Notebook: an antibody Fv against an HPr family phosphocarrier protein

The most distinctive residue of this site is a histidine, the one that carries the phosphate in HPr proteins. The target is the HPr family phosphocarrier protein from Thiopseudomonas alkaliphila, and the binder is an antibody Fv with a heavy and a light chain. Structures and binding verdicts alike are computed: each verdict is a prediction resting on a modelled interface, and nothing was measured.

Target sequence: MLTTQLTIVNQRGLHGRASMKFVELARRFPCEIQAGTSLEQLVDGKNILSLMLLAAAKGQQIVITAKGEAQQEAITALTELVEAGFYEEQ
Starting design, the first lead: VH: EVKLQESGPSLVKPSQTLSLTCSVTGDSATLDEWSWIRQFPGNRLEYMGFVELDESTYYNPSLKSRISITRDTSKNQYYLDLNSVTTEDTAVYYCANLIFGYWGQGTTVTVSS VL: DIELTQSPATLSVTPGNSVSISCRASQSILAALGFVFLFWYQQKSHESPRLLIKYADELASGIPSRFSGSGSGTDFTLSINSVETEDLAVYFCQQESRDSITFGGGTKLEIK

The two are predicted to dock like this:
Amino acid sequence: MLTTQLTIVNQRGLHGRASMKFVELARRFPCEIQAGTSLEQLVDGKNILSLMLLAAAKGQQIVITAKGEAQQEAITALTELVEAGFYEEQ
Amino acid sequence: EVKLQESGPSLVKPSQTLSLTCSVTGDSATLDEWSWIRQFPGNRLEYMGFVELDESTYYNPSLKSRISITRDTSKNQYYLDLNSVTTEDTAVYYCANLIFGYWGQGTTVTVSS
Amino acid sequence: DIELTQSPATLSVTPGNSVSISCRASQSILAALGFVFLFWYQQKSHESPRLLIKYADELASGIPSRFSGSGSGTDFTLSINSVETEDLAVYFCQQESRDSITFGGGTKLEIK
């Protein structure tokens, strides 16, 4: 299992469009992917509604975990997405 | 099933404010962004802007001085105000959630003296 | 903003034949991690637009497999294999870049 902690950098944070980009990317990997505001509060990273409810804002940190086949590729891709601000205005 | 319904006047005079309401029914609690899009005669679509759950907004720069998009969460309603209209604002107006692909049926607004 | 130019403006086809509709962007469409933020819609007469293609090449839920999308950079194509009479519609491309959303001018598909 791989774990990373990232800072939200886009103006609107983990809102509906950003959450959808996260989910669509995460669904391309066979591994289990979770995200949350802490390791104690992880939700399914392939579920759009769960991610939206995290409501992580610009400047807040999120934790992403990946467990299983292609877990490193998943963490690398999701890290790039989050650090790019979900390709939204920062 | 989410349903969107636009309502408001079909005729507005030049220089007035166009005010429309989007009423949302069904399982809308999961939706955090509501957009307005308009379609001119001749089919051209223009994205106007959105409002989010926290009432933050984005407006198309071409409309930014004239547009306001607001919400009333208790009524599950979303509002478009476009001030200082001209005949060039004649269009079909849609409310939508583009994340999930929900569109209203559209309401035709004519701006004419 | 990124301007989208569609061609042709009007296309006439006999049912059973195939067609392609072009969408050209004034700047390269944002592409990252296997996503190109370009979308295709179908709009039948007196109806609202219906999403057909997501991320340039991914079929939206419930859309027949005779529809497909392709392209990258500035040049994108919607293809319809074996056109059916219910495909009579106007087709639009749409892009997202830095919160900006713009639409192409539309292509009217007519059935002979």

Numbering runs sequentially along each chain, not by an antibody scheme. Binder residues are always marked heavy or light; all others belong to the target. The histidine is H15. Around it lie basic residues (R12, R17, K21, R28), acidic ones (E24, E80, E88, E89) and greasy or aromatic ones (L25, I48, L49, Y87). At the start, the heavy chain covered the H15 side and the light chain reached K21, R28 and Y87.

1. The change was heavy E52R, in CDR-H2. It was expected to reduce affinity, and the starting design remained the current lead. Heavy E52 had formed a salt bridge with R12 and a hydrogen bond to H15. Heavy R52 still touched R12, but as one positive charge beside another, which probably explains the loss.

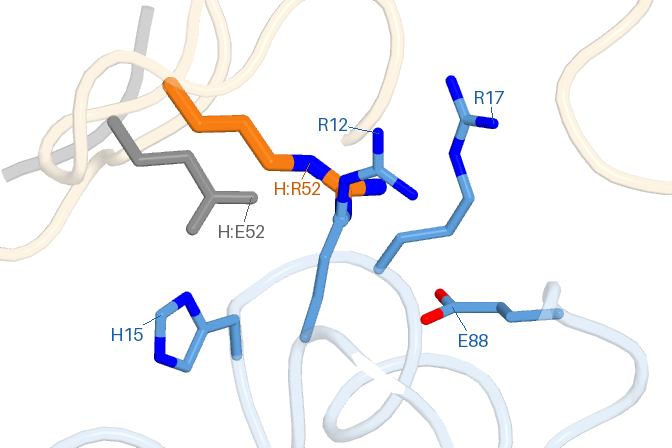
Close-up of heavy E52R near target R12, H15, R17 and E88, with the old side chain gray, the new one orange and the target's residues blue. Only one of the repeated predictions is pictured each time, with dashes for its possible hydrogen bonds; the text counts only contacts that most of the models share.

2. The change was light F37A, in CDR-L1. It was predicted to be harmless, with no clear gain, so the lead stood. Light F37 had rested against K21; light A37 was too small to keep any steady contact. Neighboring light F35 now touched K21, which may have made up for the missing ring.

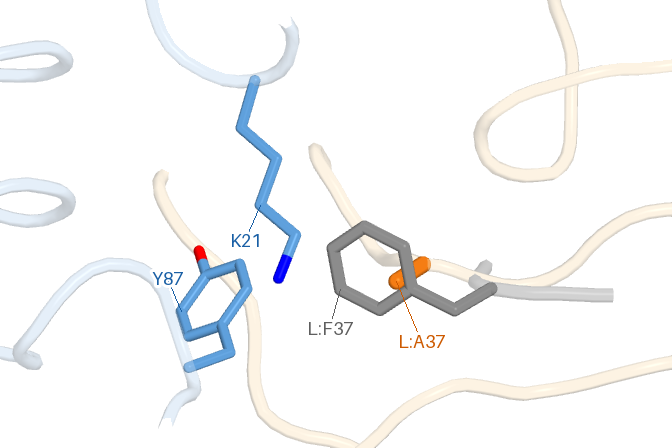
Close-up of light F37A near target K21 and Y87.

3. The changes were light Y55R, in CDR-L2, + light D99I, in CDR-L3. The predicted effect was strongly negative, and the pair was dropped. Light R55 kept the contact with E24 and added a salt bridge to it. Light D99 had paired with R12 while sitting close to E88 and E89; light I99 only touched E88. Losing the charge pair with R12 may have mattered, but the two changes cannot be separated.

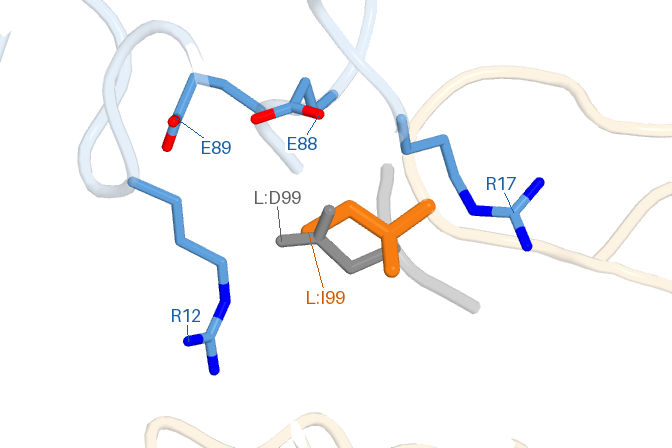
Close-up of light D99I near target R12, R17, E88 and E89.

4. The changes were heavy E52R + heavy I99F, in CDR-H3, + light F37Y. Together they were predicted to be very harmful, and the lead was unchanged. Before, heavy E52 had bonded with R12 and H15, heavy I99 had lain against G16, R17 and M20, and light F37 had touched K21. The new complex could not be modelled with confidence, so no new contacts can be read and no single change can be blamed.

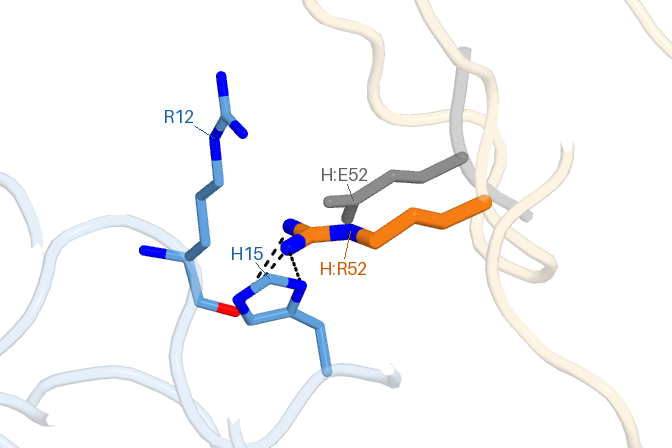
Close-up of heavy E52R near target R12 and H15.

5. The changes were light Y55K + light R98D, in CDR-L3. They were expected to reduce affinity greatly, and neither was kept. Light K55 gained a salt bridge with E24, while light K54 lost its own with the same residue. The light R98 side chain had hydrogen-bonded to the backbone of E88; light D98 held Y87 only backbone to backbone. An acid near E88 and E89 is a likely handicap, though the pair was tested only together.

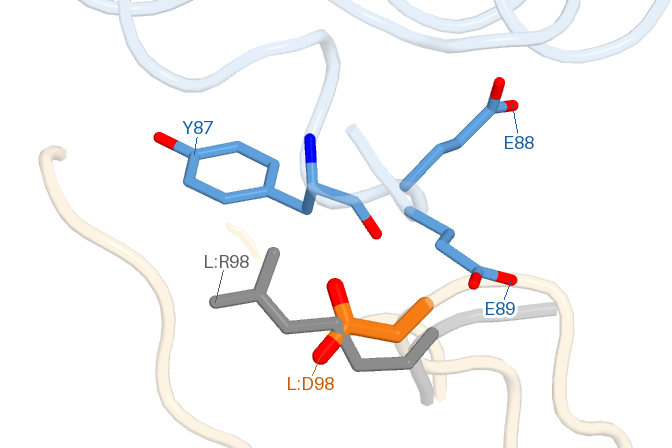
Close-up of light R98D near target Y87, E88 and E89.

6. The change was light A32P, in CDR-L1. The predicted effect was neutral, and the lead held. Both light A32 and light P32 lay against Y87. Light L30 and light L33 let go of that tyrosine, while light R98 came to rest on E88. Both side chains at 32 are small and nonpolar, which fits the lack of change.

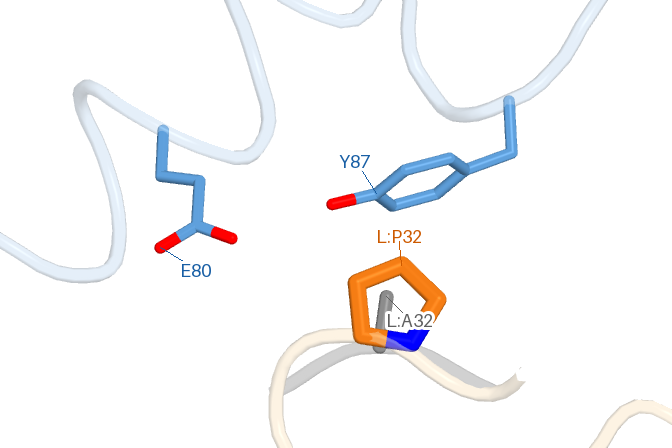
Close-up of light A32P near target E80 and Y87.

7. The changes were light L30N, in CDR-L1, + light Y55P + light R98W. As a set they were predicted to be harmless, and the lead was not replaced. Light N30 still touched Y87, and light P55 still touched E24. Light W98 gave up the hydrogen bond to the backbone of E88 but lay against Y87 and E88. That aromatic contact may have offset the lost bond.

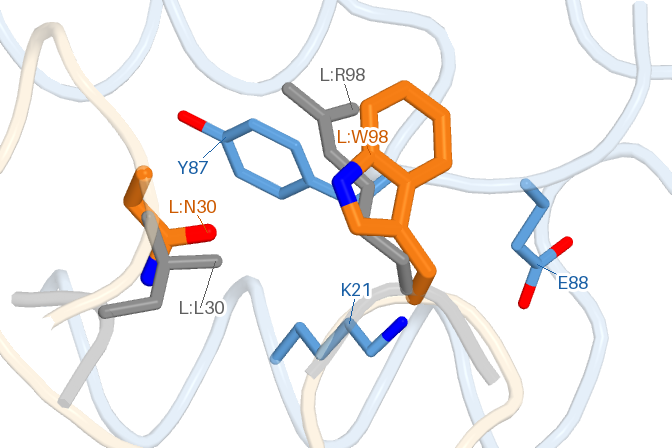
Close-up of light R98W and light L30N near target K21, Y87 and E88, with the old binder laid onto the new pose.

8. The changes were heavy I99P + light G34N, in CDR-L1, + light R98Y. Together they were expected to enhance affinity, and the triple became the current lead. Heavy P99 kept R17 and M20 but left G16. Light N34 preserved the backbone hydrogen bond to R28. Light Y98 lay against Y87 and E88 and joined Y87 backbone to backbone. An aromatic ring suits a tyrosine neighbor, but the gain belongs to the set.

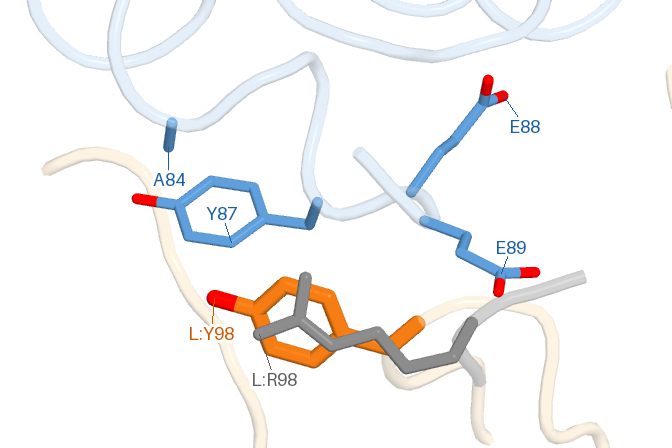
Close-up of light R98Y near target A84, Y87, E88 and E89.

9. The changes were heavy D32S, in CDR-H1, + light F35E, in CDR-L1. The predicted effect was strongly negative, so both were discarded. Heavy S32 kept both contacts of heavy D32, the hydrogen bond to the backbone of G16 and the touch on M52. Light F35 had covered K21, E24, L25 and R28; light E35 kept only R28, now with a salt bridge. The contacts point to the lost greasy cover at light 35, without proving it.

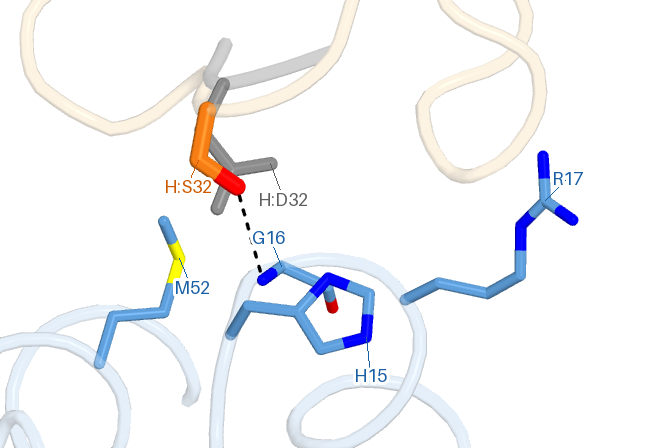
Close-up of heavy D32S near target H15, G16, R17 and M52.

10. The changes were heavy P99M + light Y55F + light Y98V. They were predicted to be harmful together, and the round 8 design stayed in the lead. Heavy M99 touched M20 but no longer R17, and light F55 kept E24. Light V98 still met Y87 but lost E88 and the backbone bond. Light D99 also lost its salt bridge with R12. The smaller, non-aromatic side chain at light 98 may have contributed.

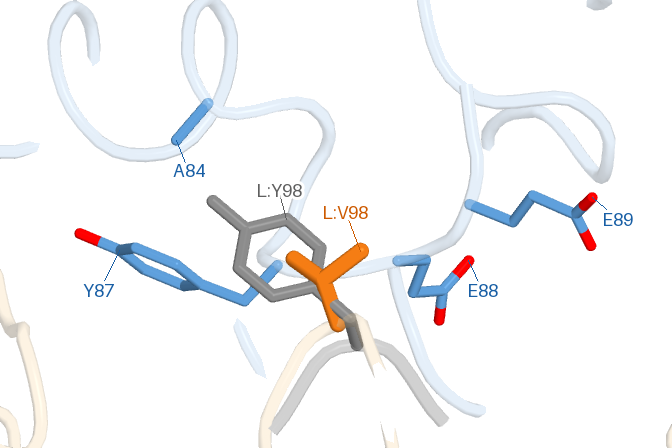
Close-up of light Y98V near target A84, Y87, E88 and E89.

11. The change was light A32V. It was predicted to be helpful, and light V32 was carried forward in a new lead. Light A32 had only grazed L25, A77, E80, L81 and Y87; light V32 made firm contact with all five. A larger greasy side chain probably filled this mostly nonpolar patch better. Here the gain belongs to one change.

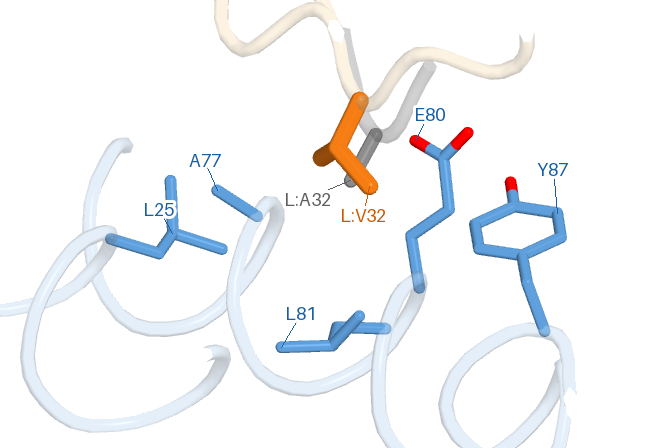
Close-up of light A32V near target L25, A77, E80, L81 and Y87.

12. The changes were light L30R + light E58W, in CDR-L2. The pair was expected to reduce affinity and was not kept. Light L30 had lain against Y87, which light R30 hardly met. Light E58 had a salt bridge with R28 despite the nearby acid E24; light W58 touched R28 without the charge pair. Losing that pair may have cost binding, but so may the change at light 30.

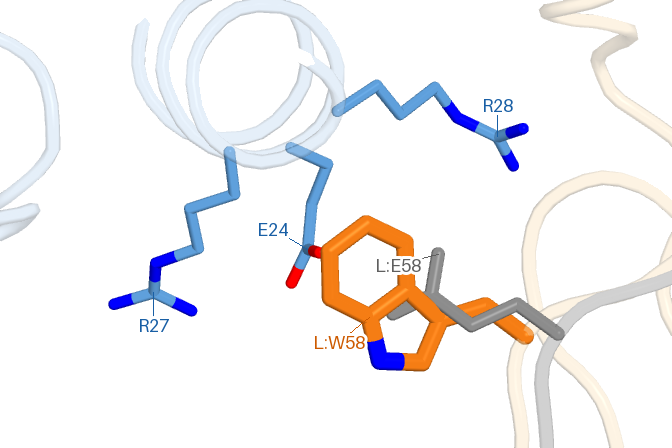
Close-up of light E58W near target E24, R27 and R28.

13. The change was light F35L. Its predicted effect was neutral, so the lead from round 11 remained. Light F35 had touched K21, E24, L25 and R28, and light L35 kept all but K21. Leucine is smaller but still greasy, which may be why so little was lost.

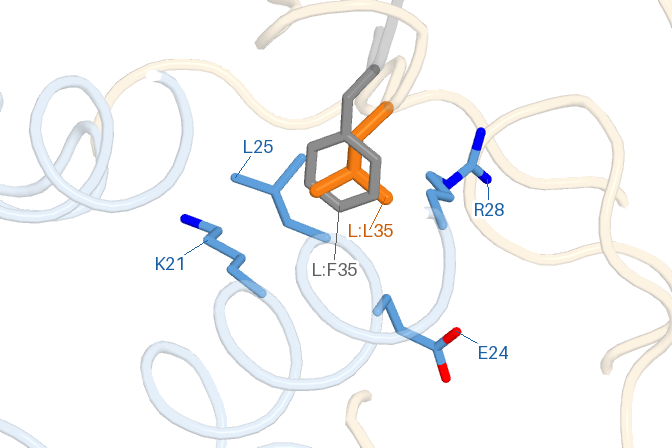
Close-up of light F35L near target K21, E24, L25 and R28.

14. The changes were heavy F50L, in CDR-H2, + light F35H. They were predicted to be very harmful together, and the lead did not move. Heavy F50 had lain against R12 and R17, and light F35 against K21, E24, L25 and R28. The changed complex gave no trustworthy model, so the contacts cannot say which change did the damage.

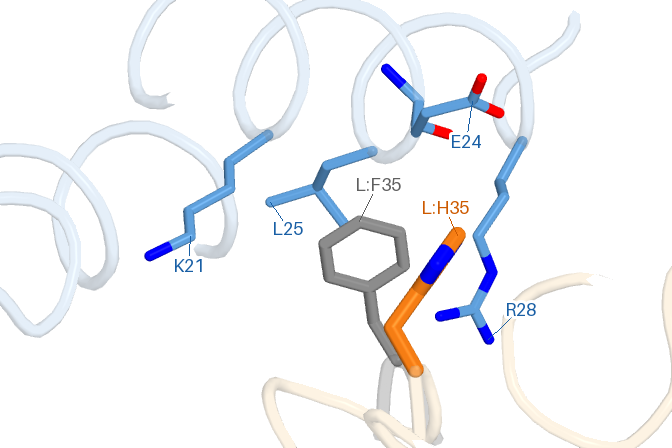
Close-up of light F35H near target K21, E24, L25 and R28.

15. The change was light Y55D. It was expected to reduce affinity sharply and was rejected. Light Y55 had rested against E24; light D55 placed a second negative charge beside that acid. Repulsion is the likely reason, and with no other change in the round, the loss belongs to this position.

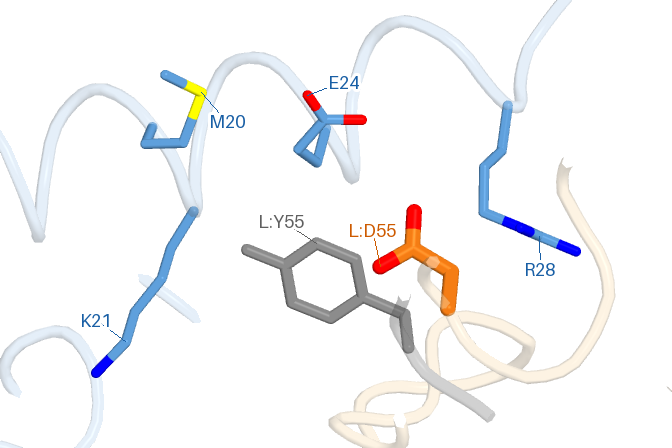
Close-up of light Y55D near target M20, K21, E24 and R28.

16. The changes were light L30I + light F35L. The predicted effect was positive, and the pair became the current lead. Light I30 still met Y87, and light L35 still met E24, L25 and R28. Heavy E52 lost its salt bridge with R12, while heavy S56 and heavy T57 gained hydrogen bonds to it. Light F35L alone had been neutral, so the gain appeared only with light L30I present. The contacts do not clearly explain it.

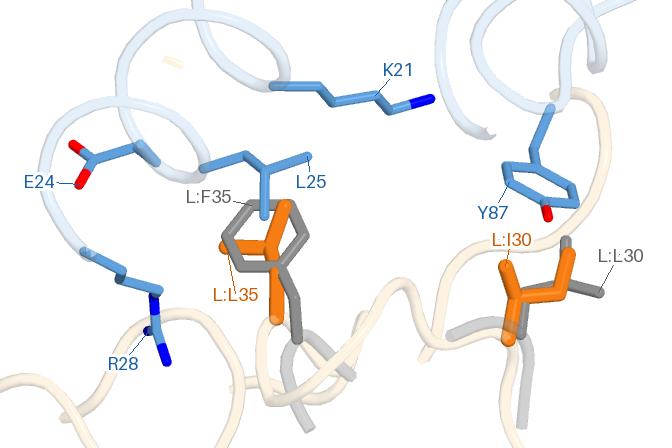
Close-up of light F35L and light L30I near target K21, E24, L25, R28 and Y87.

17. The change was light S100L, in CDR-L3. It was predicted to be harmless, and the lead was kept. Neither light S100 nor light L100 had a steady contact with the target, which fits the flat result. Elsewhere, heavy S56 and heavy T57 lost their bonds to R12, and light D99 gained one to the backbone of E89.

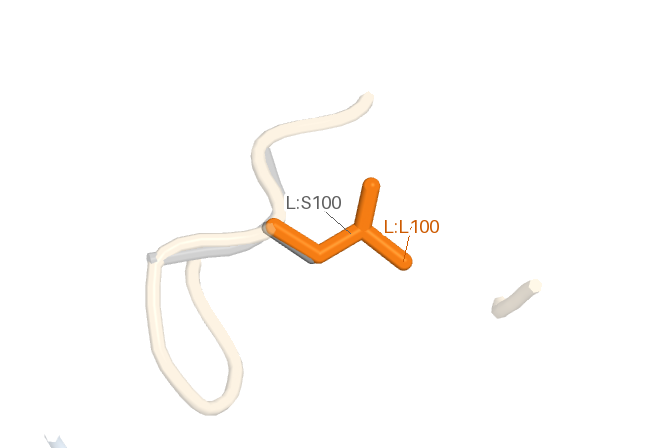
Close-up of light S100L, with no target residue close enough to be drawn.

The best design overall was the round 16 lead. It carries heavy I99P and light L30I, A32V, G34N, F35L and R98Y, and is expected to bind far better than the start.

Final design: VH: EVKLQESGPSLVKPSQTLSLTCSVTGDSATLDEWSWIRQFPGNRLEYMGFVELDESTYYNPSLKSRISITRDTSKNQYYLDLNSVTTEDTAVYYCANLPFGYWGQGTTVTVSS VL: DIELTQSPATLSVTPGNSVSISCRASQSIIAVLNLVFLFWYQQKSHESPRLLIKYADELASGIPSRFSGSGSGTDFTLSINSVETEDLAVYFCQQESYDSITFGGGTKLEIK

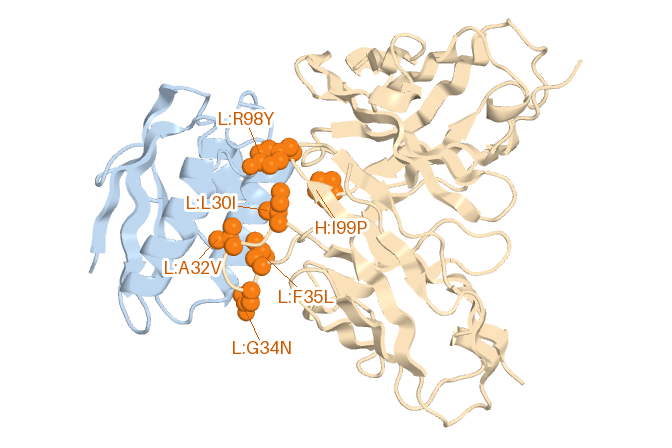
The whole final complex, with the target pale blue, the binder pale orange and the side chains that differ from the start as orange spheres.

What this target wants from a binder, as far as the predictions go, is greasy cover in the middle and well-matched charge around it.

The clearest lesson is at light 32, beside L25, A77, L81 and Y87. The predictions favor valine there over alanine, while proline brought nothing over alanine. At light 35, phenylalanine and leucine were about equal; glutamate and histidine appeared only in pairs that fared much worse. Light 30 seems to want a greasy side chain against Y87: isoleucine was in a helpful pair and arginine in a harmful one, though asparagine passed in a neutral set.

At light 98, beside Y87 and E88, the predictions lean toward an aromatic. Tyrosine came with a gain and tryptophan with no loss, while valine and aspartate sat in losing sets. Proline at heavy 99 and asparagine at light 34 arrived with that tyrosine, so their own shares are unknown.

Charge needs matching. An acid at heavy 52 suits R12 and H15, and arginine there was predicted to be harmful by itself. Light D99 near R12 and light E58 near R28 look worth keeping, though each was replaced only alongside another change. Heavy E33 and light E96 also pair with basic residues but were never tested.

Beside E24, avoid an acid at light 55: aspartate alone was strongly unfavorable. A basic residue there is no safe remedy, since lysine and arginine both gained a salt bridge in pairs that still fared far worse. The original tyrosine remains the favored choice. Light 37 tolerated alanine and light 100 tolerated leucine, so neither seems to carry much of the predicted binding.